# Shaping a nanobody against a Rummeliibacillus phosphodiesterase

The starting design is a nanobody that sits against the N-terminus and nearby strands and loops of a glycerophosphodiester phosphodiesterase from Rummeliibacillus. All structures and binding outcomes here are computer predictions, not measurements.

Target, possibly a single domain: MFRPLVFAHRGASAYALENSIDAFNLALELQADGIELDIQTTKDHIPIVVHDYNLRRLTGRNALVSNLTLEEIEMLKVGKIFIRKFRGPRILTFDEFLSWYSKHKIPLNVELKESFLKDDEALKFTVEKCKDIAGLHFSSFHSELLEKVKKLASNIETALIATKFLNWDRLDQLPFIDTIHANKSRYYKERYLDACLSQRKKCRFYNINGNESYIASPHKAVVGWITDYPEIVRSVQERASSEY

Starting binder: EVQLVESGGGLVEAGGSLRLSCVASGLASRLRQMAWFRQVPGQEREFVSHIDLSDGSTYYADSVKGRFTISRDNAKNAMYLQMNELKPDDTAVYYCAARNYFGSDVTGPELYNFWGQGTQVTVSS

Structure prediction before any mutation:
């Protein structure tokens, strides 16, 4: 009845363009339990599905998302530099993602980027659109955003993304946080996992590739894996359960 | 997508015991937290007990604390309620409830998105 859920990081992004419909469809085909994606707001306050604050890597445009309107962003194509001019998809709005999502209703991790700190109306409308989605959780590096989410909708799960500044001995000071998201290399250690368990927090780990020995026998605090390779991680879980 | 089926209800004399079972099917691996509620006709559903499926932590309504024990068996996709020292006031339809997310507020019926059909428990005096 319980195992850590496997979230496709920006979709099945090892095999398809990150944060695209193709990556999300491929995540379903590869039997990921859920999807992780990133949202941030444009100059004109529209949530769009993109990880980087600067669009150079994904579009060739050396500009911050926060300095562009949705219309300006809609002119850009996404993809590898040689192909994007001719075949690249556009950056999705969060509304376009939700239209796709309404047909699938799988576990969902939505990362709220820093622009929401200065955009209370966009946050309010985003939370309103998401409050009735079962199995959704918001993640962020910014605990203030997650506190605002809890004030807007107390039933939405919130996940704090750990940095070096997190005090793992005082997680009790974060009552508005349900889970911690953490880098496997720095934080998959008994000290941090036991700190979560003793303070009634759960953990999910990102940068999971499928070769980690603990996927088959996770620590009790672990409730999810975030991976570019959802099929590999799922196959390790399935093999571990079938051996008994 | 998730179905919950309760069993184990029945008629019992005051002071007796019953064990309720709730079996989850379908996408049961997505469940995170489960609970028992009960309802007397004409009244709202009342929280009884809660269990976290990841770490096994439990929470009880004051009216049942010390008499009822919630447990789970993740391998069998099952949740149980051991009810001891039953009183006539425990007579109700008992519902299994579940949700596919984590949260600290666990007592409101509106917080659960999957429900069983209910099983009748009748405690005679």
């Amino acid at each position: 009845m319980f195992r850590p859920l496997v979230f496709a990081h920006r979709g099945a992004s090892a095999y398809a363009l990150e944060n695209s419909i193709d990556a999300f469809n491929l995540a379903l085909e590869l039997q990921a339990d859920g999807i992780e994606l990133d949202i941030q707001t444009t100059k004109d306050h529209i949530p769009i599905v993109v990880h980087d604050y600067n669009l150079r890597r994904l579009t060739g445009r050396n500009a911050l998302v926060s300095n562009l309107t949705l219309e300006e962003i809609e002119m850009l194509k996404v993809g590898k530099i040689f192909i994007r001019k001719f075949r690249g998809p556009r950056i999705l709005t969060f509304d376009e993602f939700l239209s796709w999502y309404s047909k699938h209703k799988i576990p969902l991790n939505v990362e709220l980027k820093e622009s929401f700190l200065k955009d209370d109306e966009a946050l309010k409308f985003t939370v309103e659109k998401c409050k009735d989605i079962a199995g959704l959780h918001f993640s962020s590096f910014h605990s203030e955003l997650l506190e605002k989410v809890k004030k807007l909708a107390s039933n939405i799960e919130t996940a704090l993304i750990a940095t070096k500044f997190l005090n793992w001995d005082r997680l009790d000071q974060l009552p508005f946080i349900d889970t911690i998201h953490a880098n496997k290399s720095r934080y998959y250690k008994e000290r941090y996992l036991d700190a979560c368990l003793s303070q009634r927090k759960k953990c999910r780990f990102y940068n999971i590739n499928g070769n980690e020995s603990y996927i088959a026998s996770p620590h009790k605090a672990v409730v999810g894996w975030i991976t570019d390779y959802p099929e590999i991680v799922r196959s390790v879980q399935e093999r571990a359960s079938s051996e008994y | 997508e998730v179905q919950l089926v309760e069993s184990g209800g029945g008629l019992v004399e005051a002071g007796g015991s019953l064990r309720l079972s709730c079996v989850a099917s379908g996408l049961a691996s997505r469940l995170r937290q489960m609970a028992w509620f009960r309802q007397v006709p004409g009244q709202e559903r009342e929280f009884v007990s809660h269990i976290d499926l990841s770490d096994g932590s439990t929470y009880y309504a004051d009216s049942v604390k010390g008499r009822f024990t919630i447990s789970r068996d993740n391998a069998k996709n099952a949740m149980y309620l051991q009810m001891n020292e039953l009183k006539p006031d425990d007579t109700a339809v008992y519902y299994c409830a579940a949700r596919n997310y984590f949260g600290s507020d666990v007592t409101g019926p509106e917080l659960y998105n999957f429900w069983g059909q209910g099983t009748q428990v009748t405690v005679s005096s």

Residues are numbered sequentially along each chain, without an antibody numbering scheme. In the binder's CDR1, R32 lies against target F2 and L5. In CDR2, D52 and D55 form salt bridges with target K202, and in CDR3, F102 rests on target E157, K202 and V223. Framework residues N74 and N77 hydrogen-bond to target M1.

Each variant changes the best binder so far, called the template, and is compared with it.

## R32->P + T107->S

What do proline in CDR1 and serine in CDR3 do? Together they are predicted to be harmless, and the template stays. Proline only grazes target F2, losing the arginine's contact with target L5 and hydrogen bond to the target's R3 backbone. Neither residue at binder position 107 makes steady contact. The pose shifts, and new contacts, including binder D55 against target L197, may compensate.

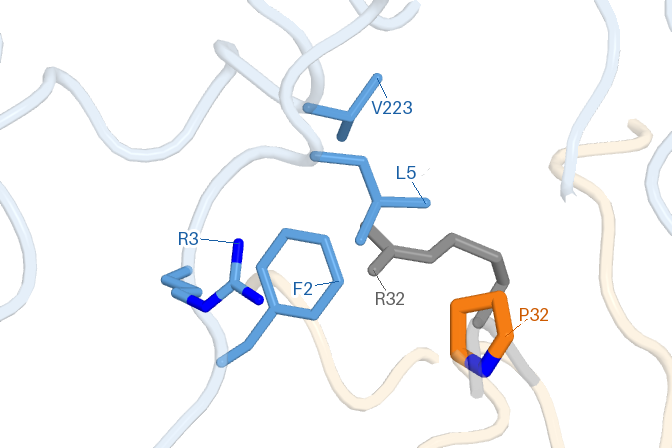
R32->P near target F2, R3 and L5, with the old side chain gray, the new one orange and target residues blue. In every panel, a dashed line is a polar contact in that particular model; the text goes by what most predictions agree on, which may be fewer bonds.

## S54->R + F102->L

How does arginine in CDR2 fare alongside leucine in CDR3? The variant is predicted to bind far worse and is dropped. No reliable pose emerges. In the template, binder S54 touches target F2 and binder F102 covers target K202, so crowding by arginine or poorer coverage by leucine could be responsible.

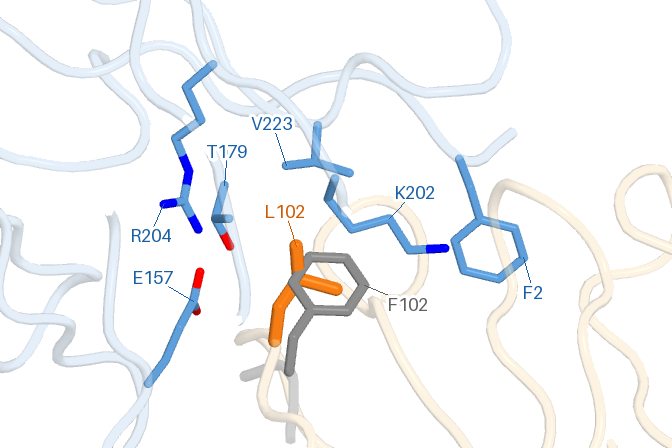
F102->L near target E157, K202 and V223.

## D55->Y + G103->L

What follows from larger side chains in CDR2 and CDR3? They are predicted to destabilize the complex severely, leaving the template in place. Tyrosine cannot reproduce binder D55's salt bridge to target K202, and leucine adds bulk where glycine skims target D178. With no dependable pose, either explanation is tentative.

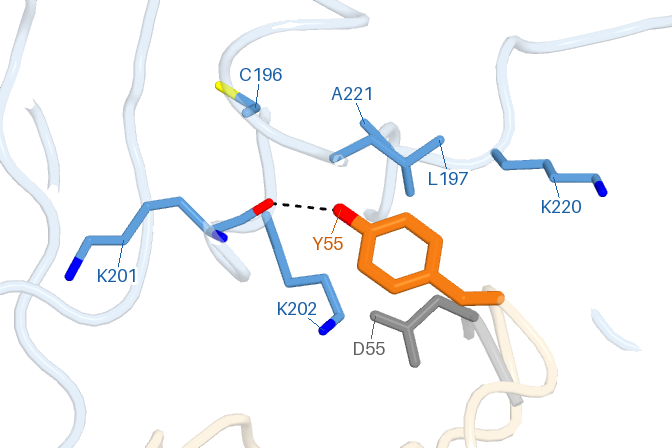
D55->Y near target L197, K202 and K220.

## S29->W + N113->Q

What about tryptophan in CDR1 with glutamine in CDR3? Predicted binding is about level, so neither is kept. Binder S29 only brushes the target's N-terminus, whereas tryptophan lies against target R3, L5 and D33. Glutamine settles against target A134 while binder N100 loses that contact. More contact does not automatically earn a better prediction.

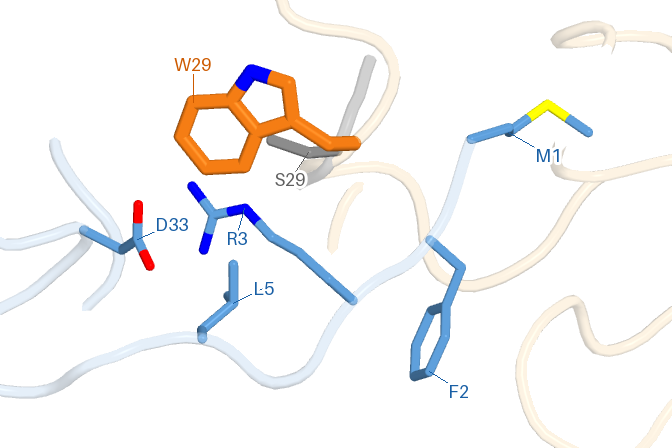
S29->W near target R3, L5 and D33.

## R30->S

What happens when this CDR1 arginine shrinks to serine? The change is predicted to improve binding and enters the template. Arginine rests on target P107, while serine has no steady partner. The pose shifts, bringing binder D55 against target K220, Y101 against target N155 and F102 against target F2. Removing the long, charged side chain may allow a better overall fit.

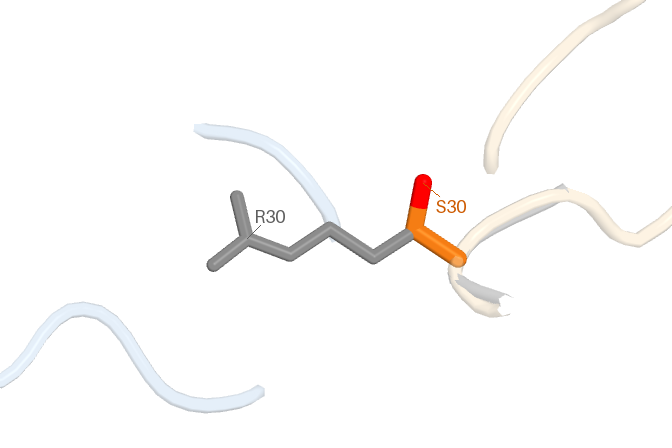
R30->S with the old binder laid onto the new pose, and no target residue close enough to draw.

## S104->N

How does asparagine compare with serine in CDR3? It underperforms badly in silico and is discarded. Binder S104 hydrogen-bonds through its side chain to target D178 and K201. Asparagine loses these links, though bonds to the target's I177 backbone and from its own backbone to target D178 survive. Binder S54 also loses its bond to target K202. Polarity alone seems insufficient here without suitable geometry.

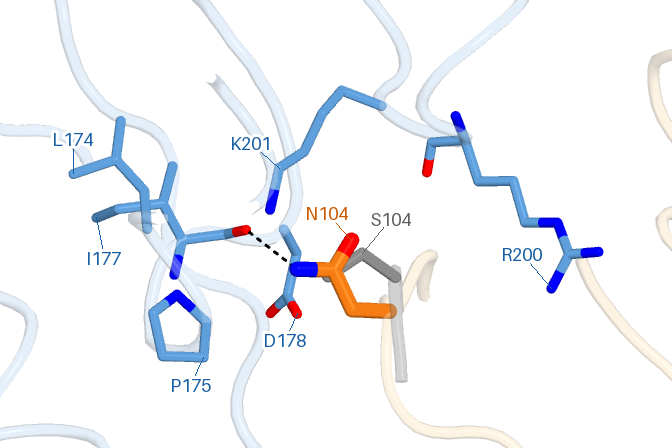
S104->N near target I177, D178 and K201.

## F102->I + S104->H

Where do isoleucine and histidine in CDR3 leave the design? The pair is predicted to be harmless but is not adopted. In a shifted pose, isoleucine keeps the phenylalanine's contacts with target K202 and V223 and adds target T179. Histidine, unlike asparagine, preserves a side-chain hydrogen bond to target D178, which may explain its tolerance, although the isoleucine could contribute.

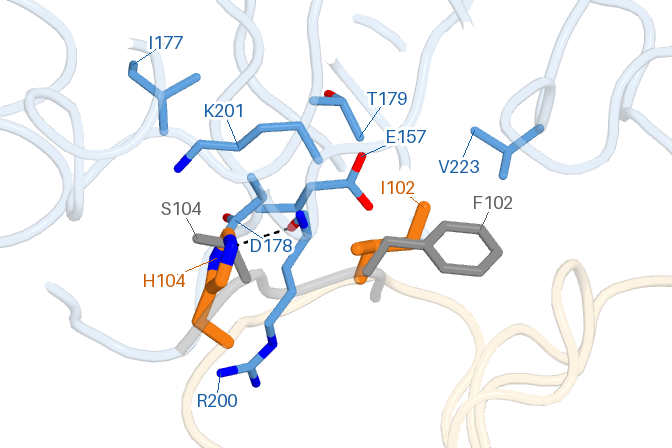
F102->I + S104->H near target E157, D178, T179 and V223.

## D55->Q + S104->D

What if CDR2 loses an aspartate and CDR3 gains one? This is predicted to be very harmful, and the template stands. No pose can be trusted. Glutamine lacks the charge that pairs binder D55 with target K202, while the new aspartate would sit near the acidic target D178. Either could matter.

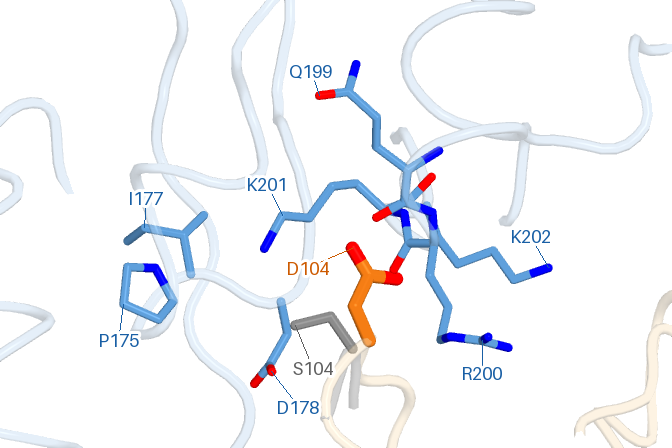
S104->D laid onto the earlier design's pose, near target D178 and K201.

## R32->M

How does methionine serve in CDR1? The variant performs much like the template in silico and is set aside. Arginine touches target F2, and the hydrophobic methionine also reaches target L5 and V223. The pose shifts, however, and binder N100 and Y101 lose contacts, perhaps cancelling the gain.

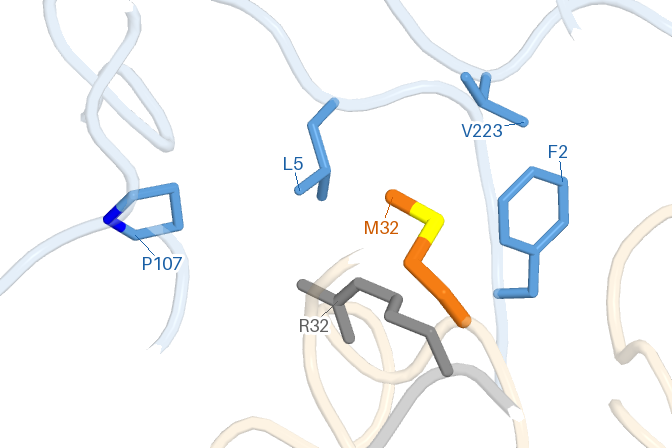
R32->M near target F2, L5 and V223.

## R32->Q + E110->S

What comes of neutral residues at these CDR1 and CDR3 positions? The variant outperforms the template in silico and replaces it. Glutamine keeps the contact with target F2, adds target L5 and hydrogen-bonds to the target's R3 backbone. Binder E110 only skims target S154 and N155, and serine makes no steady contact. As the pose shifts, binder S29 bonds to target R3 and binder S54 to the target's K220 backbone. These links may help, but neither change can be credited alone.

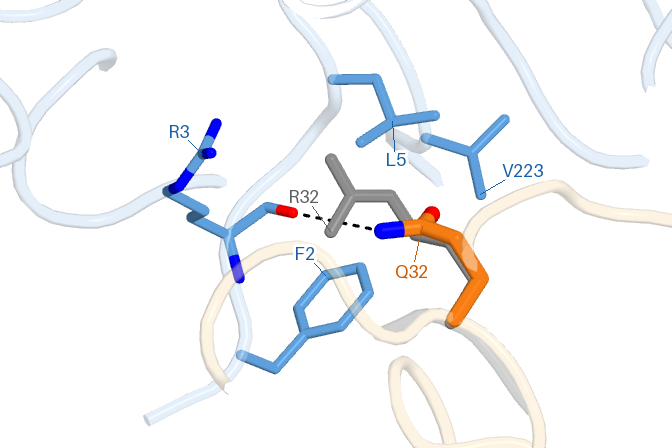
R32->Q near target F2, R3 and L5, with the old binder laid onto the new pose.

## D105->T + N113->L

What do threonine and leucine bring to CDR3? They are predicted to stabilize the complex, and both are carried forward. Neither original residue has a steady partner. Threonine now rests against target N155, leucine grazes target A134, and binder L53 gains contact with target F2. Less polar side chains may be easier to bring against this surface, though their contributions are not separated.

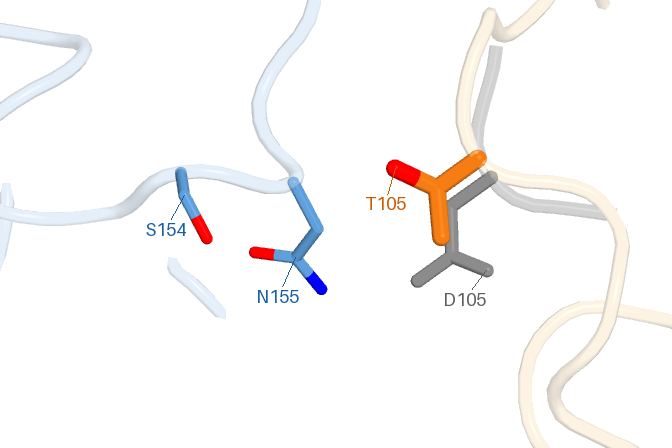
D105->T near target S154 and N155.

## D52->N

Does the charge of this CDR2 residue matter? Removing it is predicted to be harmless, though the template keeps aspartate. The salt bridge to target K202 fades to a glancing touch, and binder S54 loses its hydrogen bonds to target K202 and K220. Binder D55's remaining salt bridge may be enough.

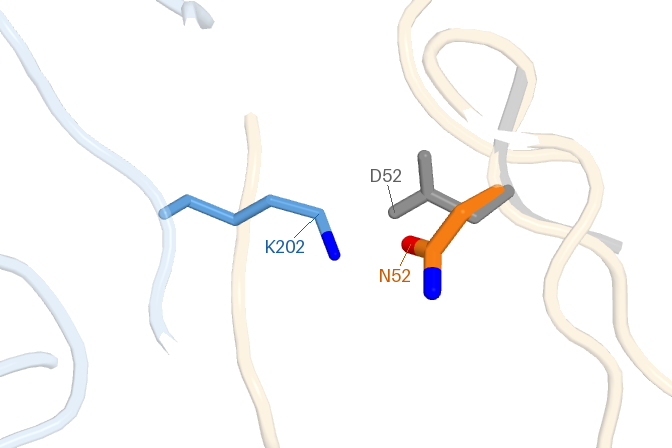
D52->N near target K202.

## D55->S + F102->E

Can an acidic group move from CDR2 to CDR3? The move is predicted to impair binding and is rejected. Serine loses the aspartate's salt bridge to target K202 and contact with target L197. Glutamate forms its own bridge to that lysine but gives up the ring's contacts with target E157 and T179. Binder S54's hydrogen bonds also disappear. The new ion pair apparently cannot offset these losses.

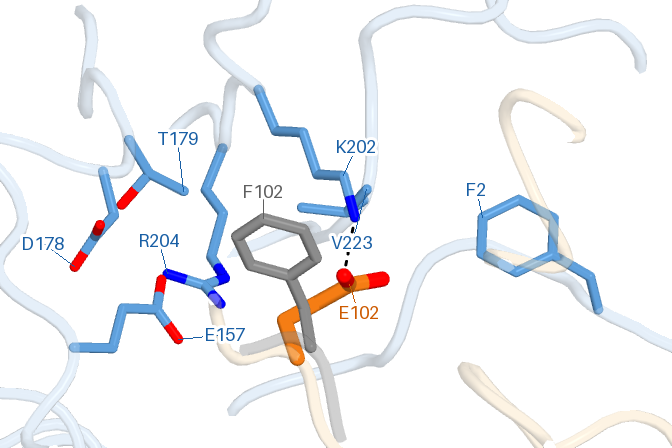
F102->E near target E157, T179 and K202.

## S29->Y

How does tyrosine fare in CDR1? It is predicted to bind worse, so serine stays. Tyrosine touches target R3 and hydrogen-bonds to target R234, but loses the serine's bond to target R3. That bond was absent when tryptophan was tolerated here, so its loss may explain the difference.

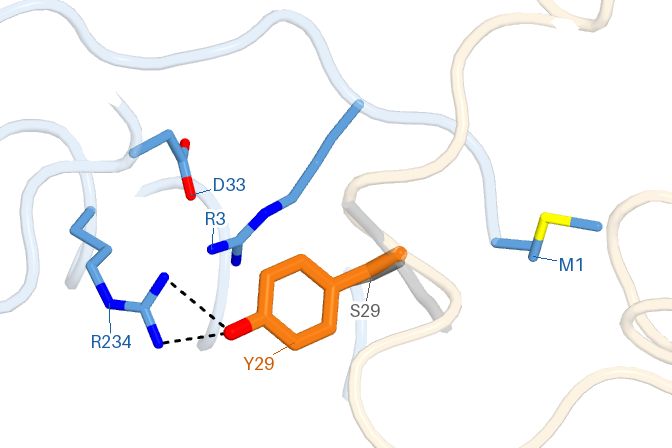
S29->Y near target R3 and R234.

## D52->N + S104->D

What if asparagine in CDR2 accompanies aspartate in CDR3? The combination is predicted to impair binding sharply and is dropped. Binder position 52 again loses its salt bridge to target K202, and binder position 104 trades a hydrogen bond for like charge beside target D178. Since D52->N alone is tolerated, repulsion is the likelier cause.

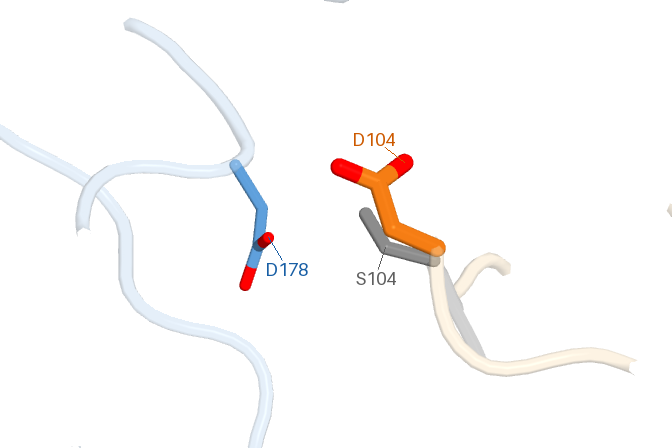
S104->D near target D178.

## F102->W

What does a larger ring do in CDR3? Predicted binding barely moves, and phenylalanine stays. Tryptophan retains contact with target E157, T179 and K202 and adds target D178 and V223. Binder N74 loses its backbone bond to target M1, possibly offsetting that coverage.

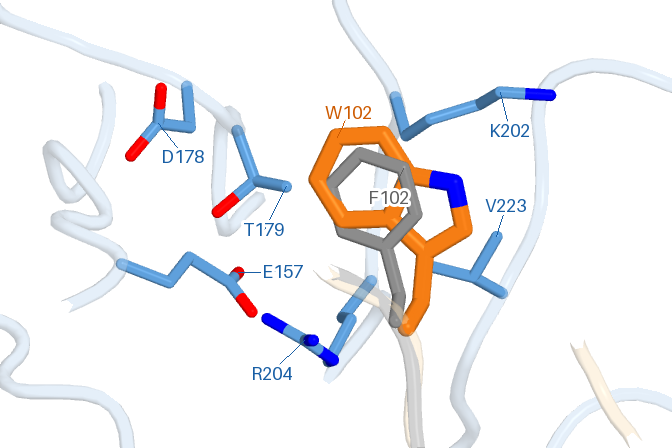
F102->W near target E157, T179, K202 and V223.

## What this target wants

The best design carries R30->S + R32->Q + D105->T + E110->S + N113->L. It is predicted to bind far better than the start, with a confidently modelled interface.

Final binder: EVQLVESGGGLVEAGGSLRLSCVASGLASSLQQMAWFRQVPGQEREFVSHIDLSDGSTYYADSVKGRFTISRDNAKNAMYLQMNELKPDDTAVYYCAARNYFGSTVTGPSLYLFWGQGTQVTVSS

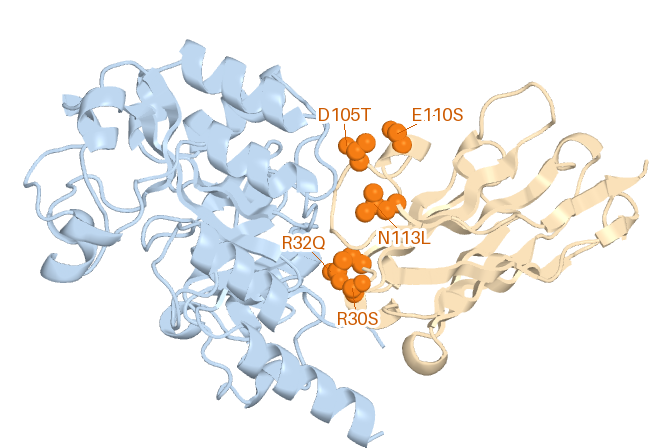
The final complex, with the target pale blue, the binder pale orange and side chains that differ from the start as orange spheres.

The predictions favor a hydrogen-bonding side chain at binder position 104 that reaches target D178, such as serine, and disfavor asparagine or aspartate there. They favor a bulky hydrophobic residue at binder position 102, over target E157, T179 and K202. Phenylalanine and tryptophan both serve, while leucine and glutamate appear only in poorer, paired variants.

Near target K202, keeping binder D55 looks prudent: every variant replacing it underperforms in silico, though always alongside another change. Binder D52's charge appears dispensable.

At the target's N-terminus, the favored arrangement has binder S29 bonding to target R3, binder Q32, L53 and S54 against target F2, and framework N74 and N77 holding target M1. Binder position 32 is tolerant, while serine is preferred over arginine at 30 and over tyrosine at 29. The favored CDR3 also has uncharged residues at 105, 110 and 113, with evidence only from paired changes. Added bulk brings no predicted gain simply by touching more of the target.